The starting design is a 94-residue, four-helix minibinder against adenylate kinase from Leuconostoc mesenteroides subsp. mesenteroides. All structures and outcomes here are computed by a structural model and remain unverified by experiment.

Target sequence: MAKNLILLGLPGAGKGTQADFIVKDYSIVHISTGDIFRANLAENTELGQKARQFMDAGDLVPDEITNAMVADRLNQQDVETGFMLDGYPRNEAQAVFLDKYLSDNGKSVSATLYFEVADTLLRERLLGRGRADDTPEVIDNRLAVNKAANLPLVDYYQKAGVLHTIDGGRELADVYHDVKEVLDNLN

Starting binder: REREREREREREREREEAREEAIYYFAEMEFEDDIDSFLDAAKKVMALARDEEEAEFFFRIAYKFMKHNFGEDVADEAFEIEEEEFFELFGFSR

Structure prediction before any mutation:
């Protein structure tokens, strides 16, 4: 059965590194929503043209267009063996759309991997990046904001029974061991 | 003159490249999943503004996108600075 994954996690939680491991071992495609959008703009697709009109006017791209771009990407041949979405869904409405789209195509979200790291460790990792305007107070505020933005999605997938919380504060190999345990126990 | 035409073609290429770069940062602001990446993209697109009118336009886009992605309270906290002070922070004057 194809493994259809959602990645959630704060900056510094290690989800990108774990995604690379997953792609290598499970032969599934890593799909970034930002890359989908940029590709549609670069290729000047019909959806890209519509999205550009909103951006030229200084307007948000409607969810209808974003959802259509994701659906088009998920309809391609290379995702039939499984996919891993990063950066989408961003809100509950998008999560509902994704579930409906997958269900209509005989598929579902297999697991949502939520990479959790203690705030103190995330702070240490982010301070180590050396941004000029980063203070402990600024970093703490940004962490709180990002956690609040993730809560609706974590709750949604927890209620759906597919949320798997991964302790991302450990060594990369130990984190990946837990990831593999989740993935190998899917149907 | 040949040199004048060459400078004109060069300016048009630079304008086109700046426009495409701005669209890239708009995509980061709208579709990336964390506020730090958002703020980095906002700073980069503001650096592309050619005059105060364009800087004001980019600022309004950044605020609108942050409000949509992270909520009004977060956007207001992050953009507490008055518009004039914000432009000075990013290297513009009115």
């Amino acid at each position: 059965m194809a493994k259809n994954l959602i990645l959630l996690g704060l900056p510094g939680a290690g989800k990108g590194t774990q995604a690379d491991f997953i792609v290598k071992d499970y032969s599934i495609v890593h799909i970034s929503t930002g890359d989908i959008f940029r590709a549609n703009l670069a290729e000047n697709t019909e959806l890209g043209q519509k999205a550009r009109q909103f951006m030229d006017a200084g307007d948000l791209v409607p969810d209808e267009i974003t959802n259509a771009m994701v659906a088009d990407r998920l309809n391609q041949q290379d995702v039939e063996t499984g996919f891993m979405l990063d950066g989408y869904p961003r809100n509950e409405a998008q999560a509902v759309f994704l579930d409906k789209y997958l269900s209509d195509n005989g598929k579902s979200v297999s697991a949502t991997l939520y990479f959790e790291v203690a705030d103190t460790l995330l702070r240490e990792r982010l301070l180590g990046r050396g941004r000029a305007d980063d203070t402990p107070e600024v970093i703490d505020n940004r962490l709180a904001v990002n956690k609040a933005a993730n809560l609706p999605l974590v709750d949604y997938y927890q209620k759906a029974g597919v949320l798997h919380t991964i302790d991302g504060g450990r060594e990369l190999a130990d984190v990946y061991h837990d990831v593999k345990e989740v993935l190998d126990n899917l149907n | 003159r040949e040199r004048e035409r060459e400078r004109e073609r060069e300016r048009e290429r630079e304008r086109e490249e700046a426009r495409e770069e701005a669209i890239y940062y708009f995509a980061e602001m709208e579709f990336e999943d964390d506020i730090d990446s958002f703020l980095d993209a906002a700073k980069k697109v503001m650096a592309l503004a050619r005059d105060e009118e364009e800087a004001e336009f980019f600022f309004r886009i950044a605020y609108k996108f942050m409000k949509h992605n992270f909520g009004e309270d977060v956007a207001d906290e992050a953009f507490e600075i008055e518009e004039e002070e914000f432009f000075e922070l990013f290297g513009f004057s009115r």

The binder's helix 1 lies against target Phe37, Arg38, Leu41, Arg52 and Met55, and the loop after it reaches target Pro11 and Lys15. Helix 3 covers the target's loop around Gly58, Asp59 and Leu60. Helices 2 and 4 meet another part of the target, including Arg131, Arg142 and Val145.

## Variant 1

Introduced into this binder, I23L+Y24F+E54N is predicted to be roughly neutral for binding. Binder Leu23 adds a contact with target Met55, and Phe24 extends to target Leu41 and Ala42, while position 54 stays off the interface. The extra packing brings no clear gain, so the starting design stays.

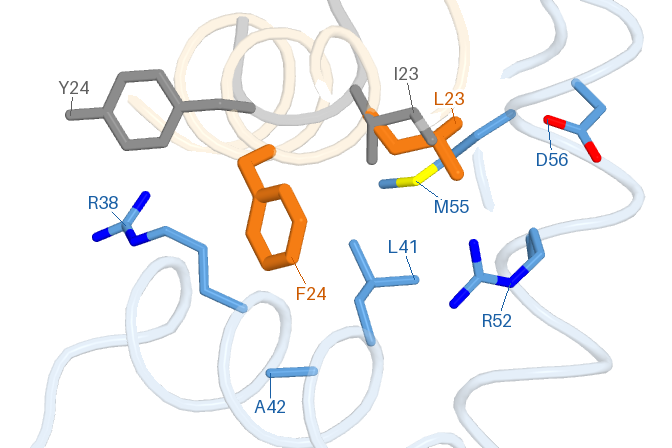
I23L+Y24F near target Arg38, Leu41, Ala42 and Met55, with old side chains gray, new ones orange and target residues blue. In every panel, a dashed line is a polar contact in that particular model; the text goes by what most predictions agree on, which may be fewer bonds.

## Variant 2

For E30V+D33A, predicted binding is lower, and the model cannot place the binder reliably. Binder Glu30 hydrogen-bonds to the backbone of target Val61, and Asp33 pairs with target Lys15. Neither new side chain can do the same, so either loss could contribute.

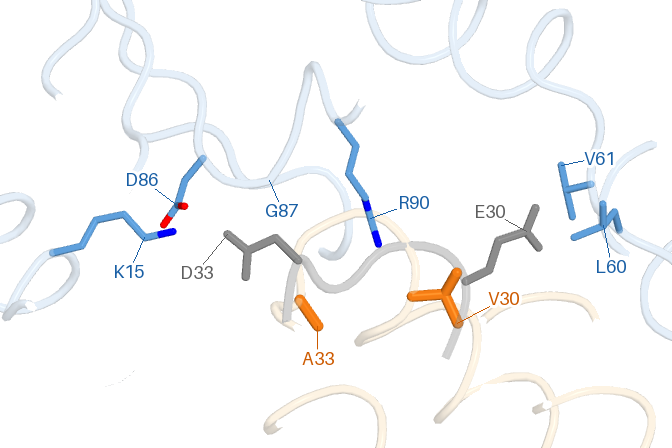
E30V+D33A near target Lys15, Leu60, Val61 and Arg90.

## Variant 3

Once Y24D+I35L+F65Y is made, the modelled interaction is undermined and the pose becomes uncertain. The original side chains pack against target Arg38, Arg142 and Leu60, respectively. Replacing a ring with a short acid is the most drastic change, but its effect is not isolated.

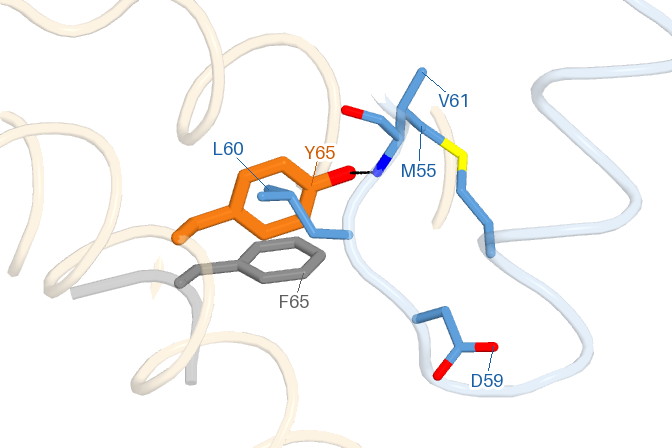
F65Y beside target Asp59, Leu60 and Val61.

## Variant 4

Given Y24H+E30L, the model expects essentially unaltered binding. Binder His24 loses touch with target Arg38, and Leu30 keeps only the packing on target Val61. Helices 1 and 3 shed other contacts too, which suggests that Glu30's hydrogen bonds are dispensable. The starting design stays.

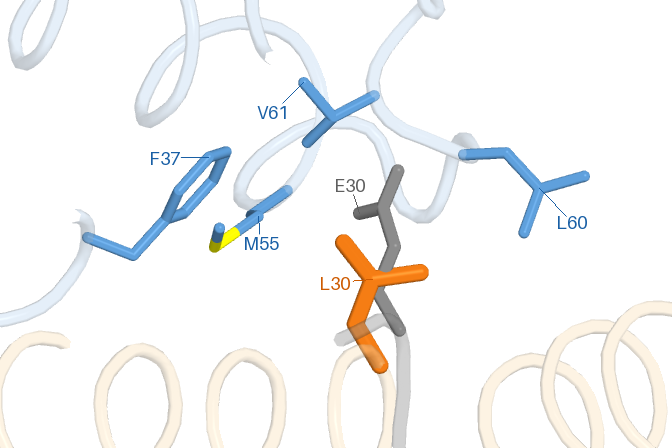
E30L among target Phe37, Met55, Leu60 and Val61.

## Variant 5

The F31N+I61T+E82F variant shows improved predicted binding and becomes the best design so far. Binder Asn31 still packs on target Thr33 and Phe37, gives up Thr66, and hydrogen-bonds to target Arg90 through its backbone. Binder Thr61 keeps the contact with target Gly58, and Phe82 has no lasting partner. A smaller, polar residue may suit the partly polar site around position 31, but all three mutations share the credit and carry forward.

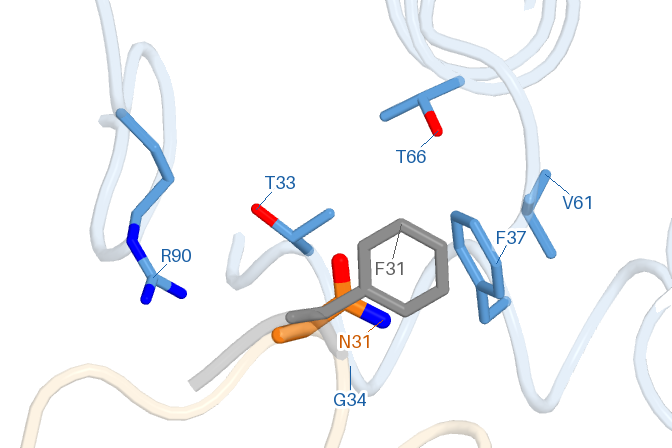
F31N among target Thr33, Phe37, Thr66 and Arg90.

## Variant 6

Introduced into this design, F57Y+F70L is a major predicted setback, leaving no dependable pose. Binder Phe57 rests on target Ala57 and Gly58, where an added hydroxyl may fit poorly. Binder Phe70 only grazes target Val145 and Asn146, so any cost there might arise within the binder.

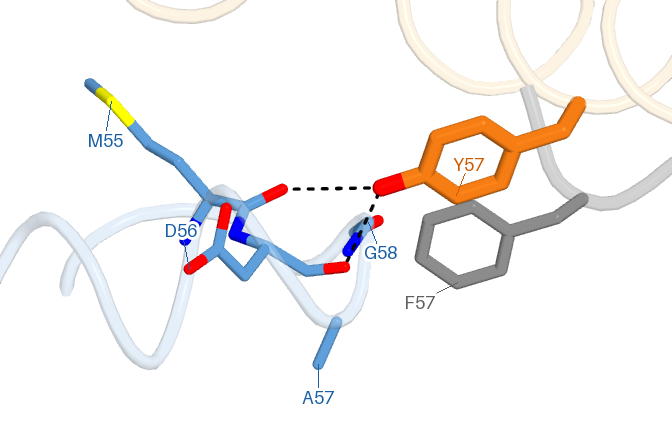
F57Y beside target Ala57 and Gly58.

## Variant 7

For D40W+F65Q+H68F, computed binding is much lower, and the binder's placement is unclear. The mutations remove binder Asp40's salt bridge to target Arg131 and replace both rings that cover target Leu60. Either disruption could be responsible.

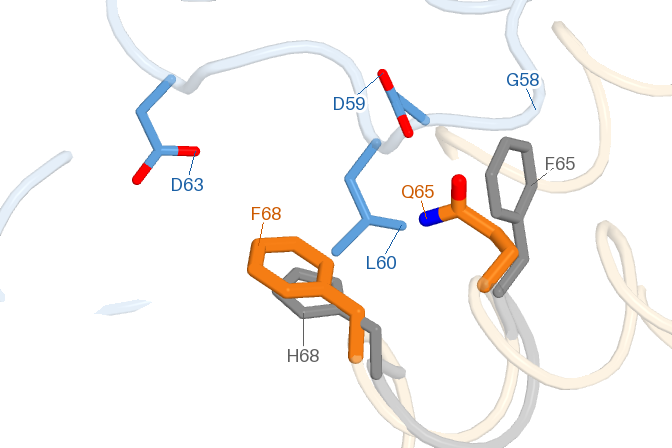
F65Q+H68F near target Asp59 and Leu60.

## Variant 8

Once E20H+Y24F is made, the predicted interaction weakens, with no trustworthy pose. Binder Glu20 pairs with target Arg52, and in the best design so far Tyr24 also hydrogen-bonds to the backbone of target Ala42. Losing the charge, the hydroxyl or both may loosen helix 1.

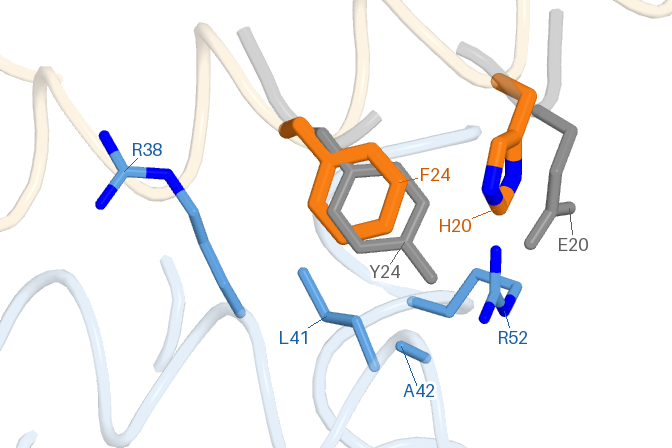
E20H+Y24F near target Arg38, Ala42 and Arg52.

## Variant 9

Given L39Q+E77Y, the model expects diminished binding. Binder Gln39 gains a hydrogen bond to target Arg142, while position 77 trades its hydrogen bond with target Asn141 for packing on Val138. Binder Glu32 also loses its backbone bond to target Arg90. The new contacts apparently do not cover the losses.

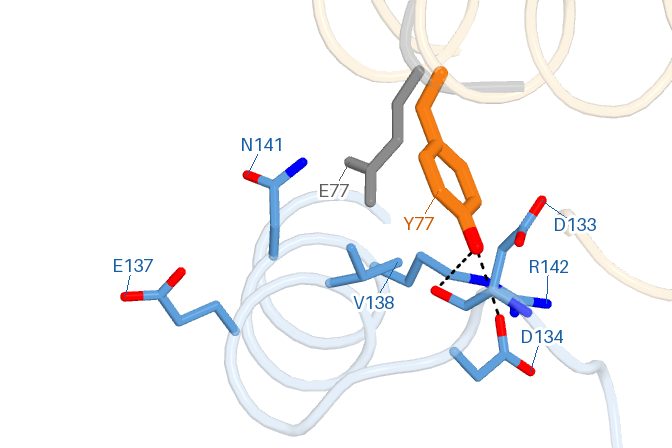
E77Y near target Val138, Asn141 and Arg142.

## Variant 10

The E20S+T61V+F70Y variant shows sharply reduced predicted binding and no settled pose. Serine cannot keep the binder's salt bridge to target Arg52, valine removes a hydroxyl beside target Gly58, and binder Phe70 changes again. Their effects cannot be separated.

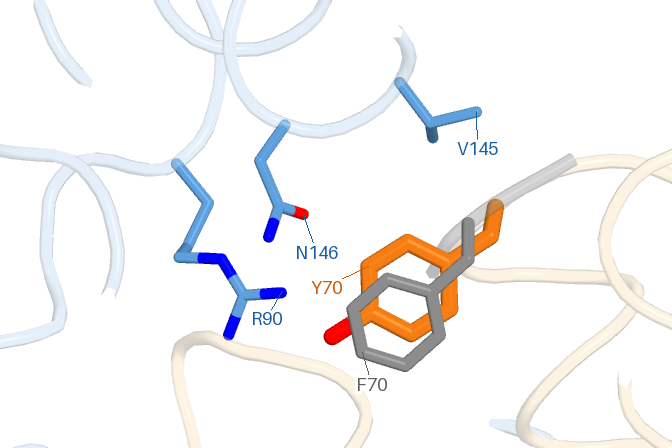
F70Y near target Arg90, Val145 and Asn146, with the variant laid onto the earlier design's pose.

## Variant 11

Introduced together, Y24F+F57Y+F65Y is a large setback for modelled binding, and the pose is unreliable. The binder loses the hydroxyl that reaches target Ala42 and gains two near the target's Gly58 loop. Both variants containing F57Y fare badly, which casts suspicion on it without isolating it.

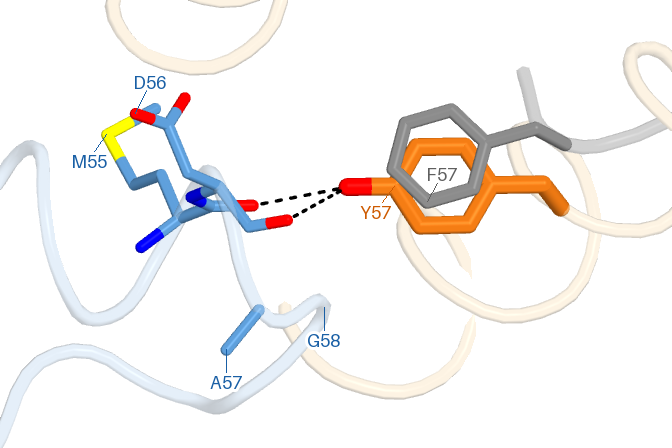
F57Y next to target Met55, Asp56, Ala57 and Gly58.

## Variant 12

For E20T+I35V+E77L, expected binding is lower, with no convincing placement. The binder gives up its salt bridge to target Arg52 and its hydrogen bond to target Asn141, and shortens the side chain against target Arg142. Each replacement of binder Glu20 has now accompanied a decline, always alongside other mutations.

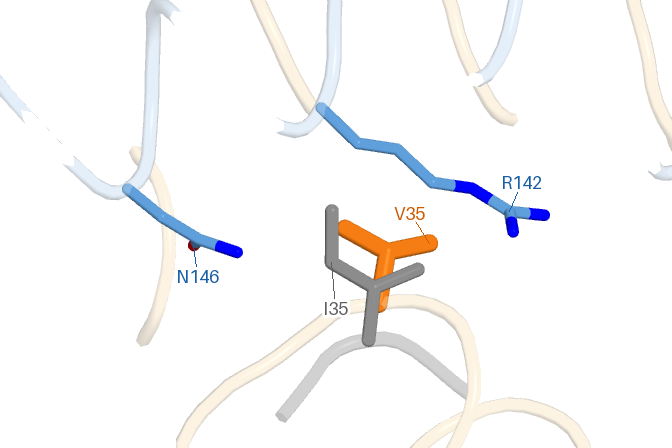
I35V near target Arg142 and Asn146, with the variant laid onto the earlier design's pose.

## Variant 13

Once T61N+F70Y is made, the computed interaction is undermined. Binder Asn61 hydrogen-bonds to the backbone of target Gly58, and Tyr70 packs on target Arg90 and Ala149. However, the binder shifts, and helix 1 loses its hold on target Leu41 and Arg52, which probably outweighs the new contacts.

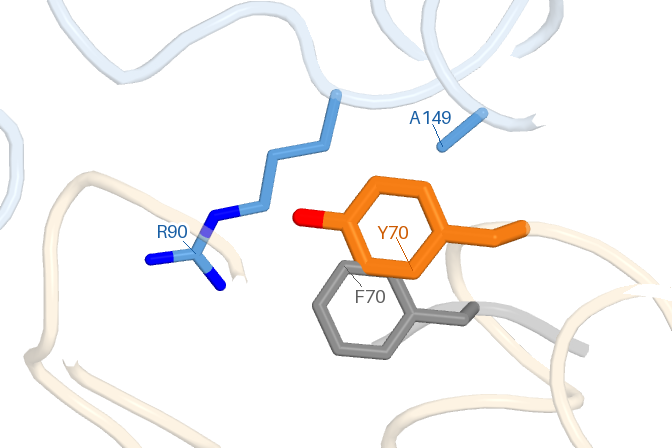
F70Y near target Arg90 and Ala149, with the old binder laid onto the new pose.

## Variant 14

Given E30L+F65Y, the model expects greatly improved binding, making this the best design so far. Binder Leu30 packs on target Met55 and Val61, a nonpolar patch that plausibly suits leucine, and its backbone bonds to target Arg90. Binder Tyr65 keeps the old ring's packing on target Asp59 and Leu60 and adds a hydrogen bond to the Asp59 backbone.

Both mutations carry forward. Each appeared earlier without a gain, so their value may depend on each other, or may have been masked by the accompanying mutations.

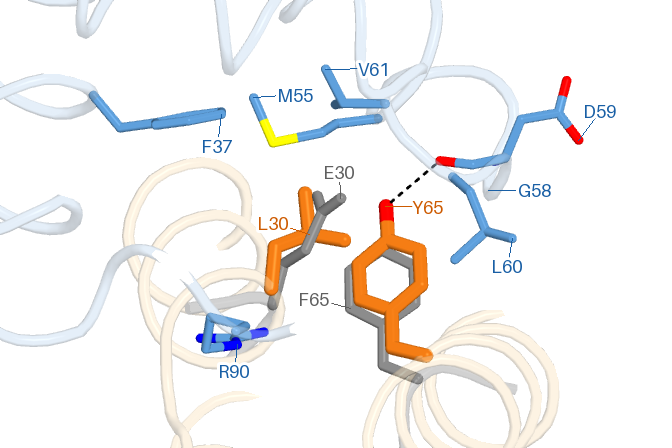
E30L+F65Y against target Met55, Asp59, Leu60 and Val61.

## Variant 15

The D33E+F70Q variant shows greatly reduced predicted binding. Binder Glu33 keeps the salt bridge to target Lys15, but the longer side chain reaches Gly87 and brings its charge near target Asp86, where repulsion may cost. Binder Gln70 touches target Ala149, while Tyr24 loses target Leu41 and Ala42.

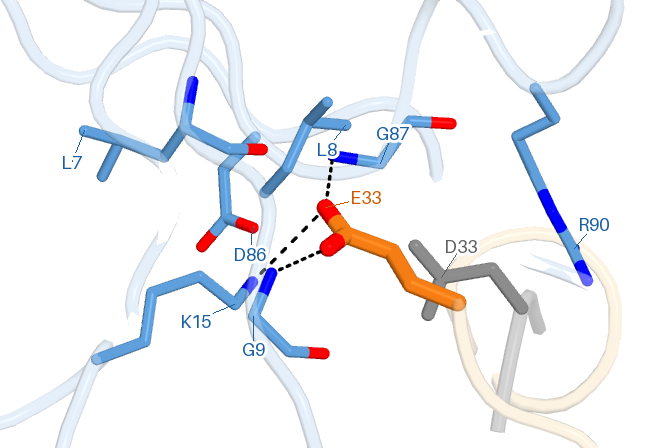
D33E near target Lys15, Asp86 and Gly87.

## Variant 16

Introduced into this binder, F26L+I81R is a predicted improvement and becomes the best design so far. Binder Leu26 keeps the contact with target Met55. Where Ile81 had no stable partner, Arg81 forms salt bridges with target Asp133 and Asp134. It also approaches target Arg142, whose like charge may be offset by a new salt bridge from binder Glu77. The added charge pairs are the likeliest explanation, although the two mutations come and carry forward together.

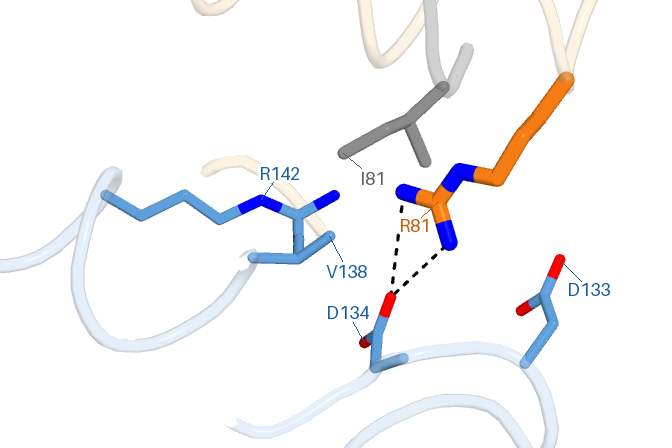
I81R near target Asp133, Asp134 and Arg142.

## Variant 17

For K67A+F70Q, modelled binding is lower. Binder position 67 stays off the target, and Gln70 brushes target Val145 and Asn146 just as phenylalanine does. The contacts do not explain the decline, but every variant that replaces Phe70 fares worse, hinting at a role in the binder's own shape.

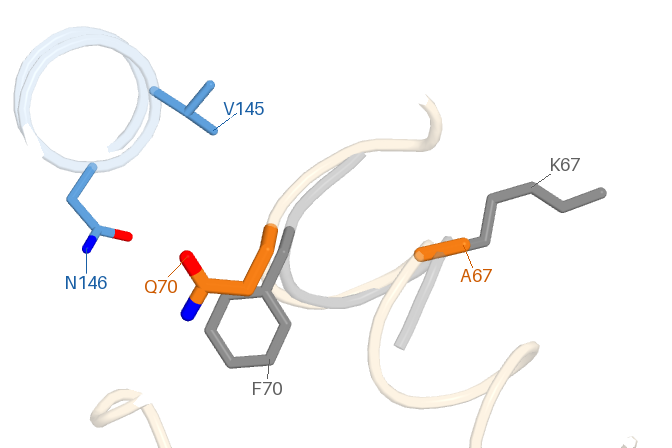
K67A+F70Q with target Val145 and Asn146.

## Variant 18

Once M29I+R60N is made, the predicted interaction is severely weakened. Neither binder position holds a contact with the target before or after, yet helix 1 loses contacts with target Thr33, Arg52 and Met55. An indirect change in the binder's helix packing is a possible cause.

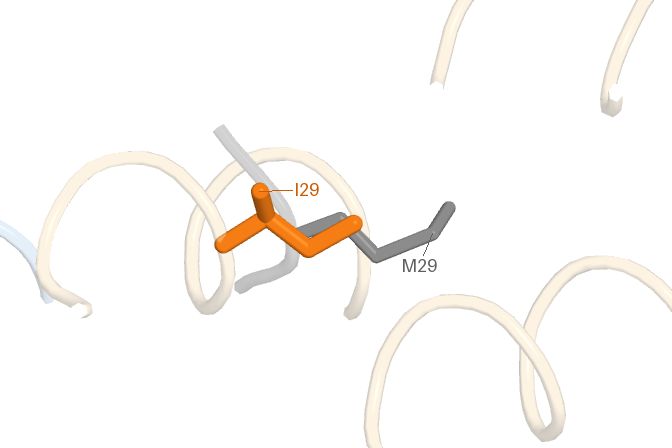
M29I, with no target residue close enough to be drawn.

## What the predictions favor

The best design overall is variant 16, carrying F26L+E30L+F31N+I61T+F65Y+I81R+E82F. Its predicted binding is far better than the starting design's, and its interface is modelled with confidence.

Final binder: REREREREREREREREEAREEAIYYLAEMLNEDDIDSFLDAAKKVMALARDEEEAEFFFRTAYKYMKHNFGEDVADEAFERFEEEFFELFGFSR

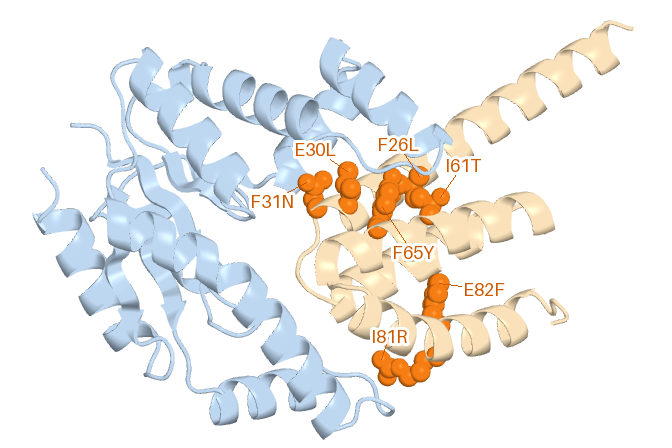
The final complex, with the target pale blue, the binder pale orange and side chains that differ from the start as orange spheres.

On helix 1, the predictions favor nonpolar side chains at binder positions 23, 26, 27 and 30, covering target Phe37, Leu41, Met55 and Val61. Polar contacts flank that patch: binder Tyr24 bonds to the backbone of target Ala42, and Asn31 to target Thr33. On helix 3, they favor phenylalanine at 57, tyrosine at 65 and histidine at 68, fitted around the target's Gly58 loop and its exposed backbone.

Elsewhere the favored design matches the target's charges. Binder Glu20, Asp33 and Asp40 meet target Arg52, Lys15 and Arg131, respectively. Binder Asp36 and Glu77 meet target Arg142, and binder Arg81 reaches target Asp133 and Asp134.

The predictions argue against removing the acid at binder position 20, shortening or lengthening Asp33, adding a hydroxyl at 57, or replacing Phe70. They also counsel care with binder Met29 and Arg60, despite their lack of direct contact. Because every variant combines mutations, these preferences for single positions remain inferences.